Designing a minibinder for a Pedobacter single-stranded DNA-binding protein

The target is the single-stranded DNA-binding protein of Pedobacter, possibly just one domain of it.

Target sequence: MERVKNSVRLTGYAGADPVIVHFASEKKLARLSLGVHEFYKNSLGEAVDQTQWFQLIFWNQKVELVEGVVKKGSALRVEGKLSVQSFTDKNGEQRYLTEIVVNELEMVDKYQL

Starting binder: DEEEERNRAILRALEDAMELIYELAEEYPGNEEVRSYYESARRLFRRARSPGFSYALRQSVLDILITVYLEMLREVR

This is the structural model for those sequences.
């Protein structure tokens, strides 16, 4: 494995249509929630079926990967990096925004989920 | 009910995020990049308050507003 400091690969479903913003400075972004289905048996032999939700962000030319292509329910495979942003809210409390900065996206067959 | 309470909470969070953006824009009134971010955020904020916006879409907008605020901070460093 090459020197990998921060890499995430996920396959799942789009939870809603992407929200896309084009800024005046030619900068653009899109955000999309991705649901990743997990199915396994626990130590009691019981089936566990759960969805974990991840927030995807697309910058600039990466917005083209989703604009006009991805919609609620689209089956996707993504590769990107994990990012945690922090800010101080209006009450002085530290808040966190965890997201995946997407580098690659492909549409997949729903049978691959 | 739970849905109504959730909608009130997300709308308040959108307002709080927009207040951060507004205050920063007021602090740097001559900065064109900051103003451009502010105007984009304001348009998005107004869309997110419309009755037809789903909770999931409002969540995405909230995260975008936070991202915009962080980008504005980077512009003024």
């Amino acid at each position: 494995m090459e020197r990998v400091k921060n890499s995430v690969r996920l396959t799942g479903y789009a939870g809603a249509d992407p929200v896309i913003v084009h800024f005046a400075s030619e900068k653009k972004l899109a955000r999309l929630s991705l649901g990743v289905h997990e199915f396994y048996k626990n130590s009691l032999g019981e089936a566990v079926d759960q969805t974990q939700w991840f927030q995807l962000i697309f910058w600039n030319q990466k917005v083209e990967l989703v604009e006009g292509v991805v919609k609620k329910g689209s089956a996707l495979r993504v590769e990107g990096k994990l990012s945690v942003q922090s800010f101080t809210d209006k009450n002085g409390e530290q808040r966190y925004l965890t997201e995946i900065v997407v580098n690659e996206l492909e549409m997949v067959d729903k049978y691959q989920l | 009910d739970e849905e109504e309470e959730r909608n009130r909470a997300i709308l308040r969070a959108l307002e709080d995020a927009m207040e951060l953006i507004y205050e920063l824009a007021e602090e740097y009134p001559g900065n064109e990049e900051v103003r451009s971010y502010y105007e984009s955020a304001r348009r998005l904020f107004r869309r997110a308050r419309s009755p037809g916006f789903s909770y999931a879409l409002r969540q995405s907008v909230l995260d975008i507003l936070i991202t915009v605020y962080l980008e504005m901070l980077r512009e003024v460093r």

All structures and binding outcomes here are computational predictions, not measurements.

1. Q: What do E19A, L57F and R74S do to the starting binder? A: The modelled interaction gets weaker. In helix 1, Ala19 still meets the target's Lys90 but cannot form the salt bridge that Glu19 made. In helix 3, Phe57 rests against target Val19, which Leu57 only grazed, while Ser74 gives up a faint contact with target Gln85. The lost charge pair may outweigh the added packing, and the starting design stays.

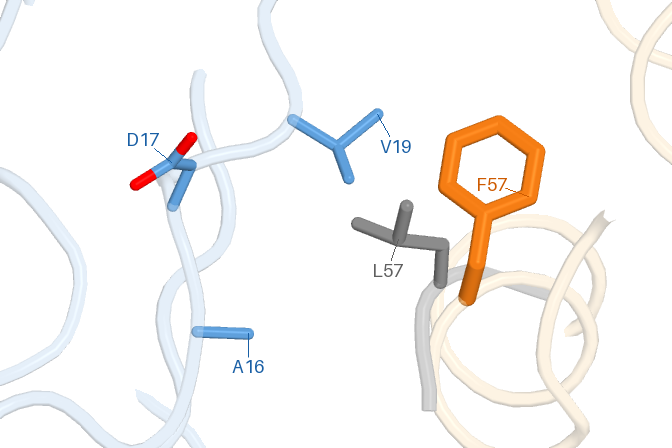
L57F beside target Ala16, Asp17 and Val19, with the old side chain gray, the new one orange and target residues blue. In every panel, a dashed line is a polar contact in that particular model; the text goes by what most predictions agree on, which may be fewer bonds.

2. Q: How does the binder fare with Y37F, L44K and L70G? A: These mutations are predicted to impair binding severely, leaving no reliable bound arrangement. In helix 2, Phe37 lacks the hydroxyl that hydrogen-bonded to target Lys27, and Lys44 puts a charge where leucine met the nonpolar target Val21. In helix 3, Gly70 removes the side chain that lay against target Gln85 and may loosen the helix. Any of these could be responsible.

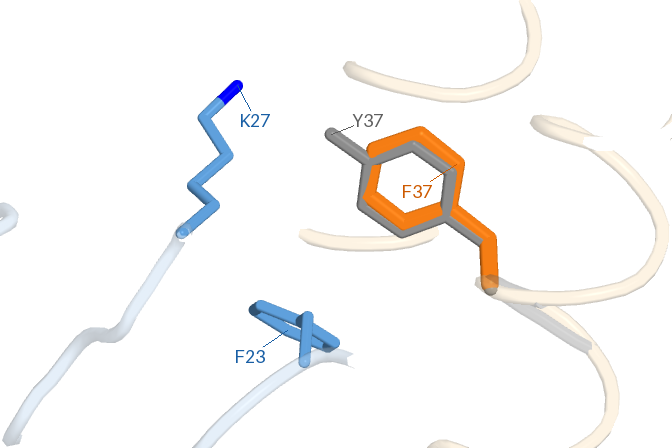
Y37F laid onto the earlier design's pose, with target Phe23 and Lys27.

3. Q: What if helix 1 takes L20F and helix 3 takes I64V? A: The pair is predicted to impair binding. Phe20 keeps the target's Asp89 and Lys90 but loses Phe87. The shorter Val64 still reaches target Val19, Leu29 and Arg31, but not Val21, which the binder's Leu44 also leaves. New contacts elsewhere apparently do not make up for the lost nonpolar packing, so the starting design remains.

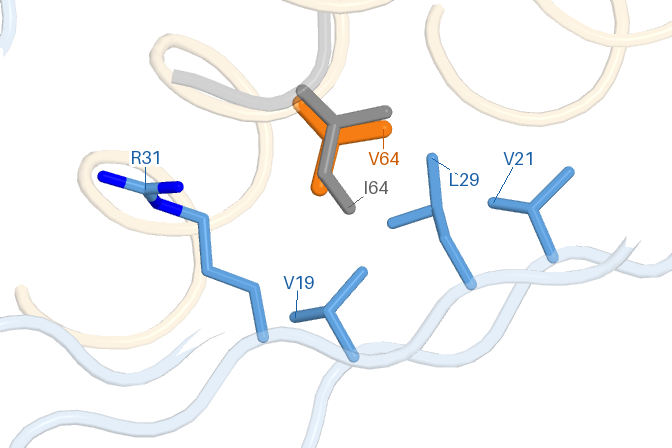
I64V with target Val19, Val21, Leu29 and Arg31.

4. Q: What follows from replacing two serines, through S40V and S60M? A: The modelled interaction gets stronger, and this becomes the best design so far. In helix 2, Val40 offers target Phe23 a nonpolar partner in place of a hydroxyl. In helix 3, Ser60 reached only target Val19, whereas the long, flexible Met60 extends to Arg31 and Leu32 as well. Both plausibly bury more of the target's strands, though their contributions cannot be separated.

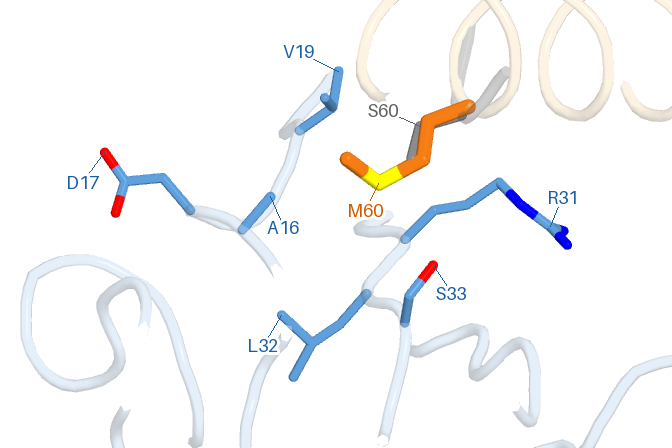
S60M with target Ala16, Asp17, Val19, Arg31, Leu32 and Ser33.

5. Q: Where do L20E, I64R and E71I lead? A: To a far weaker modelled interaction, with no dependable placement of the binder. Glu20 brings a negative charge to where leucine met target Phe87 and Asp89. Arg64 puts a bulky positive group among target Val19, Val21 and Leu29, next to Arg31. Ile71, in helix 3, cannot keep the salt bridge to target Lys27. Burying unsuitable charges is a likely cause, and design 4 stays.

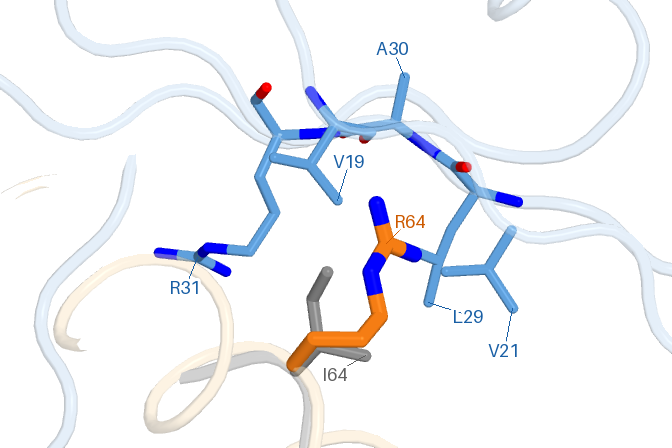
I64R laid onto the earlier design's pose, with target Val19, Val21, Leu29, Ala30 and Arg31.

6. Q: What happens with L70M and E71Q, neighbours in helix 3? A: They are predicted to impair binding and are not kept. Met70 lies against target Gln85 as leucine did. Gln71 stays on target Trp59, but its link to Lys27 turns from a salt bridge into a hydrogen bond. The likely cost is losing the charge attraction without gaining a new partner.

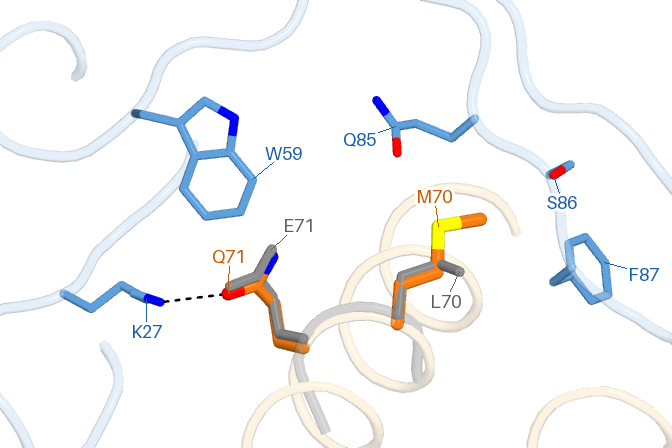
L70M and E71Q with target Lys27, Trp59, Gln85, Ser86 and Phe87.

7. Q: Each of D16E, V40I and I66V adds or removes one carbon, so what is their joint effect? A: The modelled interaction gets much weaker, and design 4 stays. In helix 1, Glu16 loses aspartate's contact with target Lys90, and the binder's Arg74 no longer hydrogen-bonds to target Gln85. Yet Ile40 still meets target Phe23, and Val66, in helix 3, still meets Phe87 and Leu97. The contacts do not fully explain so large a drop.

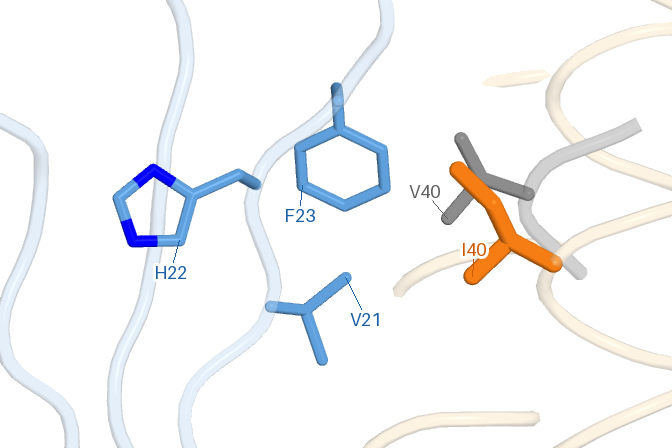
V40I with target Val21, His22 and Phe23.

8. Q: How does helix 3 respond to D63E, L70D and E71D? A: They are predicted to impair binding greatly, and no trustworthy complex emerges. Glu63 lengthens the side chain that paired with target Arg31, Asp71 shortens the one that paired with Lys27, and Asp70 replaces leucine's packing against Gln85 with a charge. Salt bridges depend on reach, and aspartate suits helices poorly, so geometry and helix stability may both suffer.

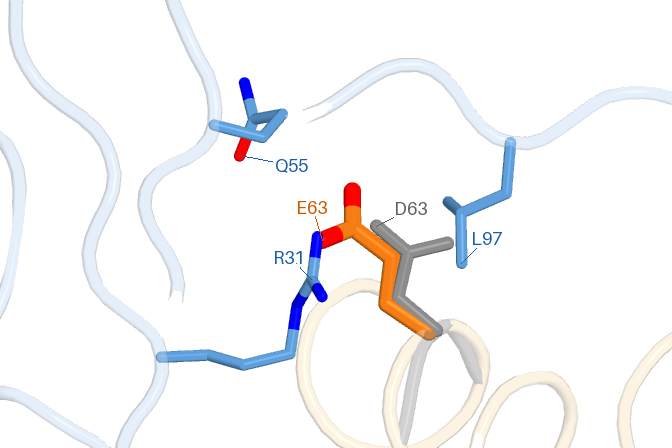
D63E laid onto the earlier design's pose, with target Arg31, Gln55 and Leu97.

9. Q: What comes of S36D in helix 2 and L57Q in helix 3? A: The pair is predicted to improve binding and joins the best design so far. Asp36 settles against target Ala24, which serine only brushed. Gln57 makes firmer contact with target Val19 than leucine did. Both sit at the interface's edge, where polar side chains can probably touch the target while keeping their tips in water.

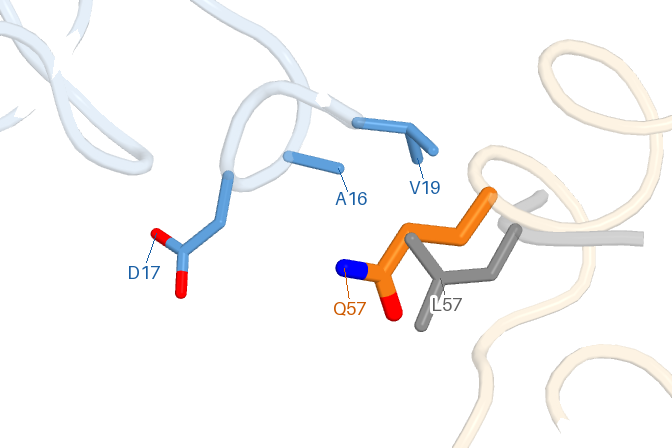
L57Q with target Ala16, Asp17 and Val19.

10. Q: What is the effect of A17M with L70R? A: The modelled interaction gets weaker, so design 9 stays. In helix 1, Met17 reaches target Phe87, where alanine had no lasting contact. Arg70 keeps the packing against target Gln85 and adds a hydrogen bond to the backbone of Ser86. These gains do not explain the result, a reminder that extra contacts need not mean a better fit.

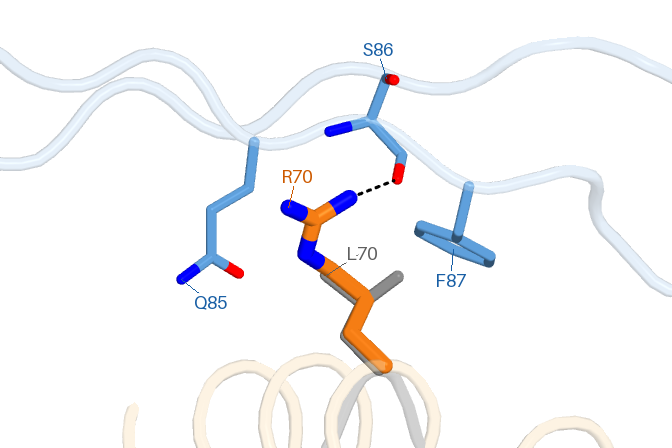
L70R with target Gln85, Ser86 and Phe87.

11. Q: What about D63E, I66V and E71Y, all in helix 3? A: Together they are predicted to impair binding. Glu63 retains the salt bridge to target Arg31 and also reaches Gln55. However, Val66 slips off target Leu97, and Tyr71 rests against Lys27 and Trp59 without glutamate's salt bridge. Those losses may outweigh the extra reach, and design 9 is retained.

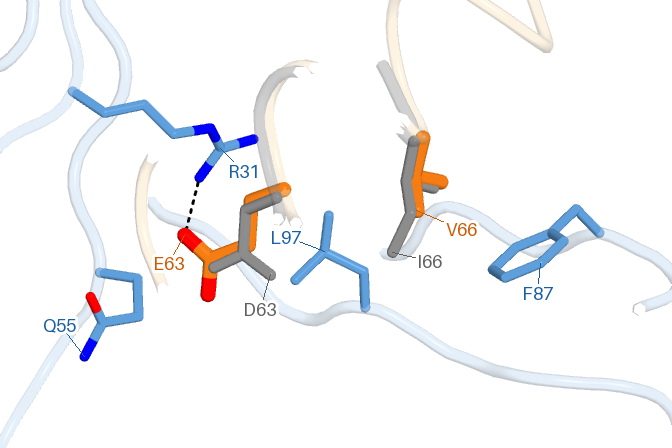
D63E and I66V with target Arg31, Gln55, Phe87 and Leu97.

12. Q: What do E39R and V68I bring? A: The modelled interaction is about the same, and neither is carried forward. Position 39, in helix 2, has no lasting target contact with either charge. In helix 3, Ile68 meets target Phe23 as valine did, suggesting room for either, while the binder's Gln57 loses its packing against target Val19.

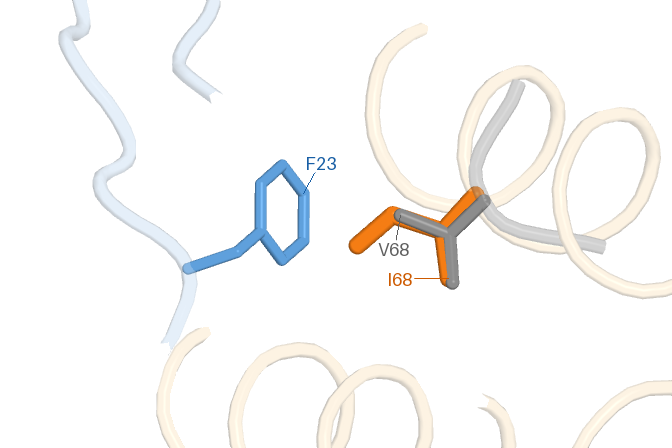
V68I with target Phe23.

13. Q: How do L20N, D63K and E71I play out? A: The modelled interaction gets weaker, leaving design 9 in place. The small, polar Asn20 abandons target Phe87 and Asp89 and only skims Lys90. Lys63 still lies along target Arg31, but like charges now replace the salt bridge. Ile71 keeps target Trp59 and loses Lys27. Each mutation gives something up, so all may contribute.

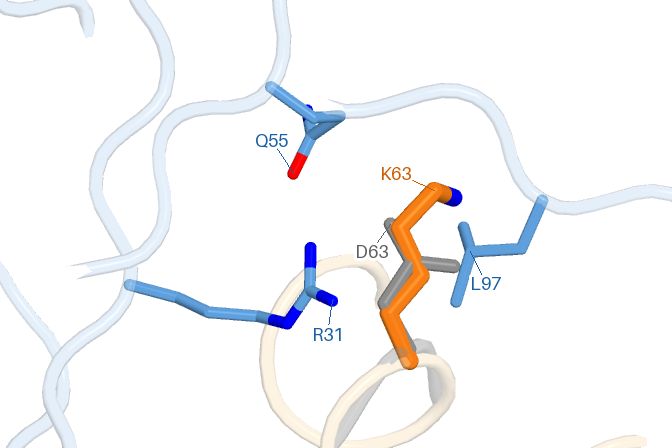
D63K with target Arg31, Gln55 and Leu97.

14. Q: What happens when R47Y, in helix 2, accompanies I66V? A: This design is predicted to impair binding and is dropped. Tyr47 loses arginine's slight contact with target Ile20, and the binder's Gln57 no longer rests on target Val19. Val66 keeps target Phe87 and Leu97, though perhaps less snugly. Every design with Val66 has fallen behind, but always alongside other mutations.

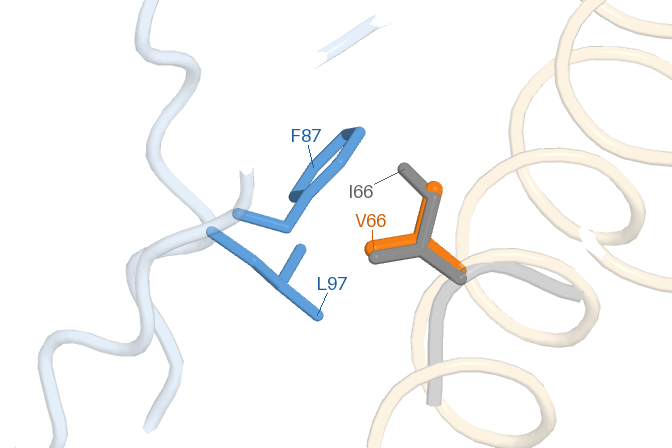
I66V with target Phe87 and Leu97.

15. Q: What results from I64A and E71F? A: Predicted binding is essentially unchanged, and design 9 stays. Ala64 gives up most of isoleucine's packing, only grazing target Val21 and Arg31. Phe71 loses the salt bridge but spreads across target Phe23, Lys27 and Trp59. The binder's Arg47 and Gln57 also gain hydrogen bonds to the backbone of target Ile20 and Asp17, respectively. These gains may offset the losses.

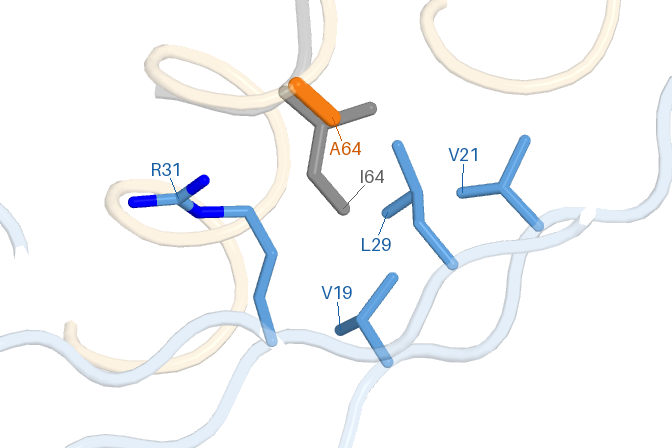
I64A with target Val19, Val21, Leu29 and Arg31.

16. Q: What do L62N, L70R and E71M do in helix 3? A: The modelled interaction gets stronger, and all three are kept. Position 62 has no lasting target contact before or after. Arg70 hydrogen-bonds to target Gln85 and the backbone of Ser86, while the binder's Ile66 loses target Leu97. Met71 trades the salt bridge for packing across target Phe23, Lys27 and Trp59. Like Phe71, and unlike the other replacements with a reliable model, it reaches Phe23, which may repay the lost charge. Arg70 was also in the weaker design 10, so it cannot be credited alone.

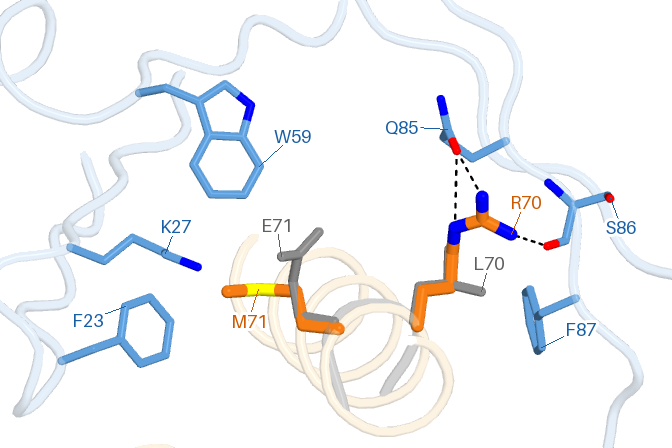
E71M and L70R with target Phe23, Lys27, Trp59, Gln85, Ser86 and Phe87.

Design 16 is the best overall, carrying S36D, S40V, L57Q, S60M, L62N, L70R and E71M. It is predicted to bind far better than the starting design, with a confidently modelled interface.

Final binder: DEEEERNRAILRALEDAMELIYELAEEYPGNEEVRDYYEVARRLFRRARSPGFSYAQRQMVNDILITVYRMMLREVR

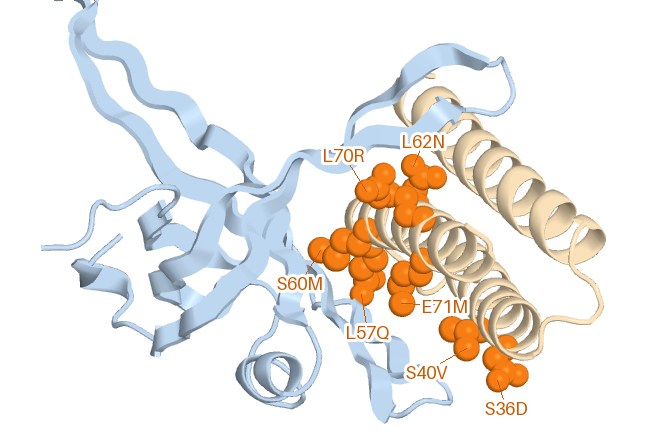
The final complex, with the target pale blue, the binder pale orange and side chains that differ from the start as orange spheres.

What does this target want from a binder? The predictions favor nonpolar cover for its exposed strands. Binder Leu44, Met60, Val61 and Ile64 cover the patch around target Val19, Val21 and Leu29. Tyr37, Val40 and Val68 surround target Phe23, and Thr67 meets Trp59. Position 71 seems to need either glutamate to pair with target Lys27 or a long nonpolar side chain that also reaches Phe23. Target Phe87 is best served by binder Leu20 and Ile66.

Around this packing, the predictions favor matched polar groups: binder Asp63 for target Arg31, Asp16 and Glu19 for Lys90, the Tyr37 hydroxyl for Lys27 and, in the final combination, Arg70 for Gln85 and Ser86. Polar side chains suit the edge positions 36 and 57.

They disfavor charges at binder positions 20, 44 and 64, a positive charge at 63, glycine or aspartate at 70, and giving up packing or a salt bridge with nothing in return. Because every design changed several positions, these preferences are inferences from combinations.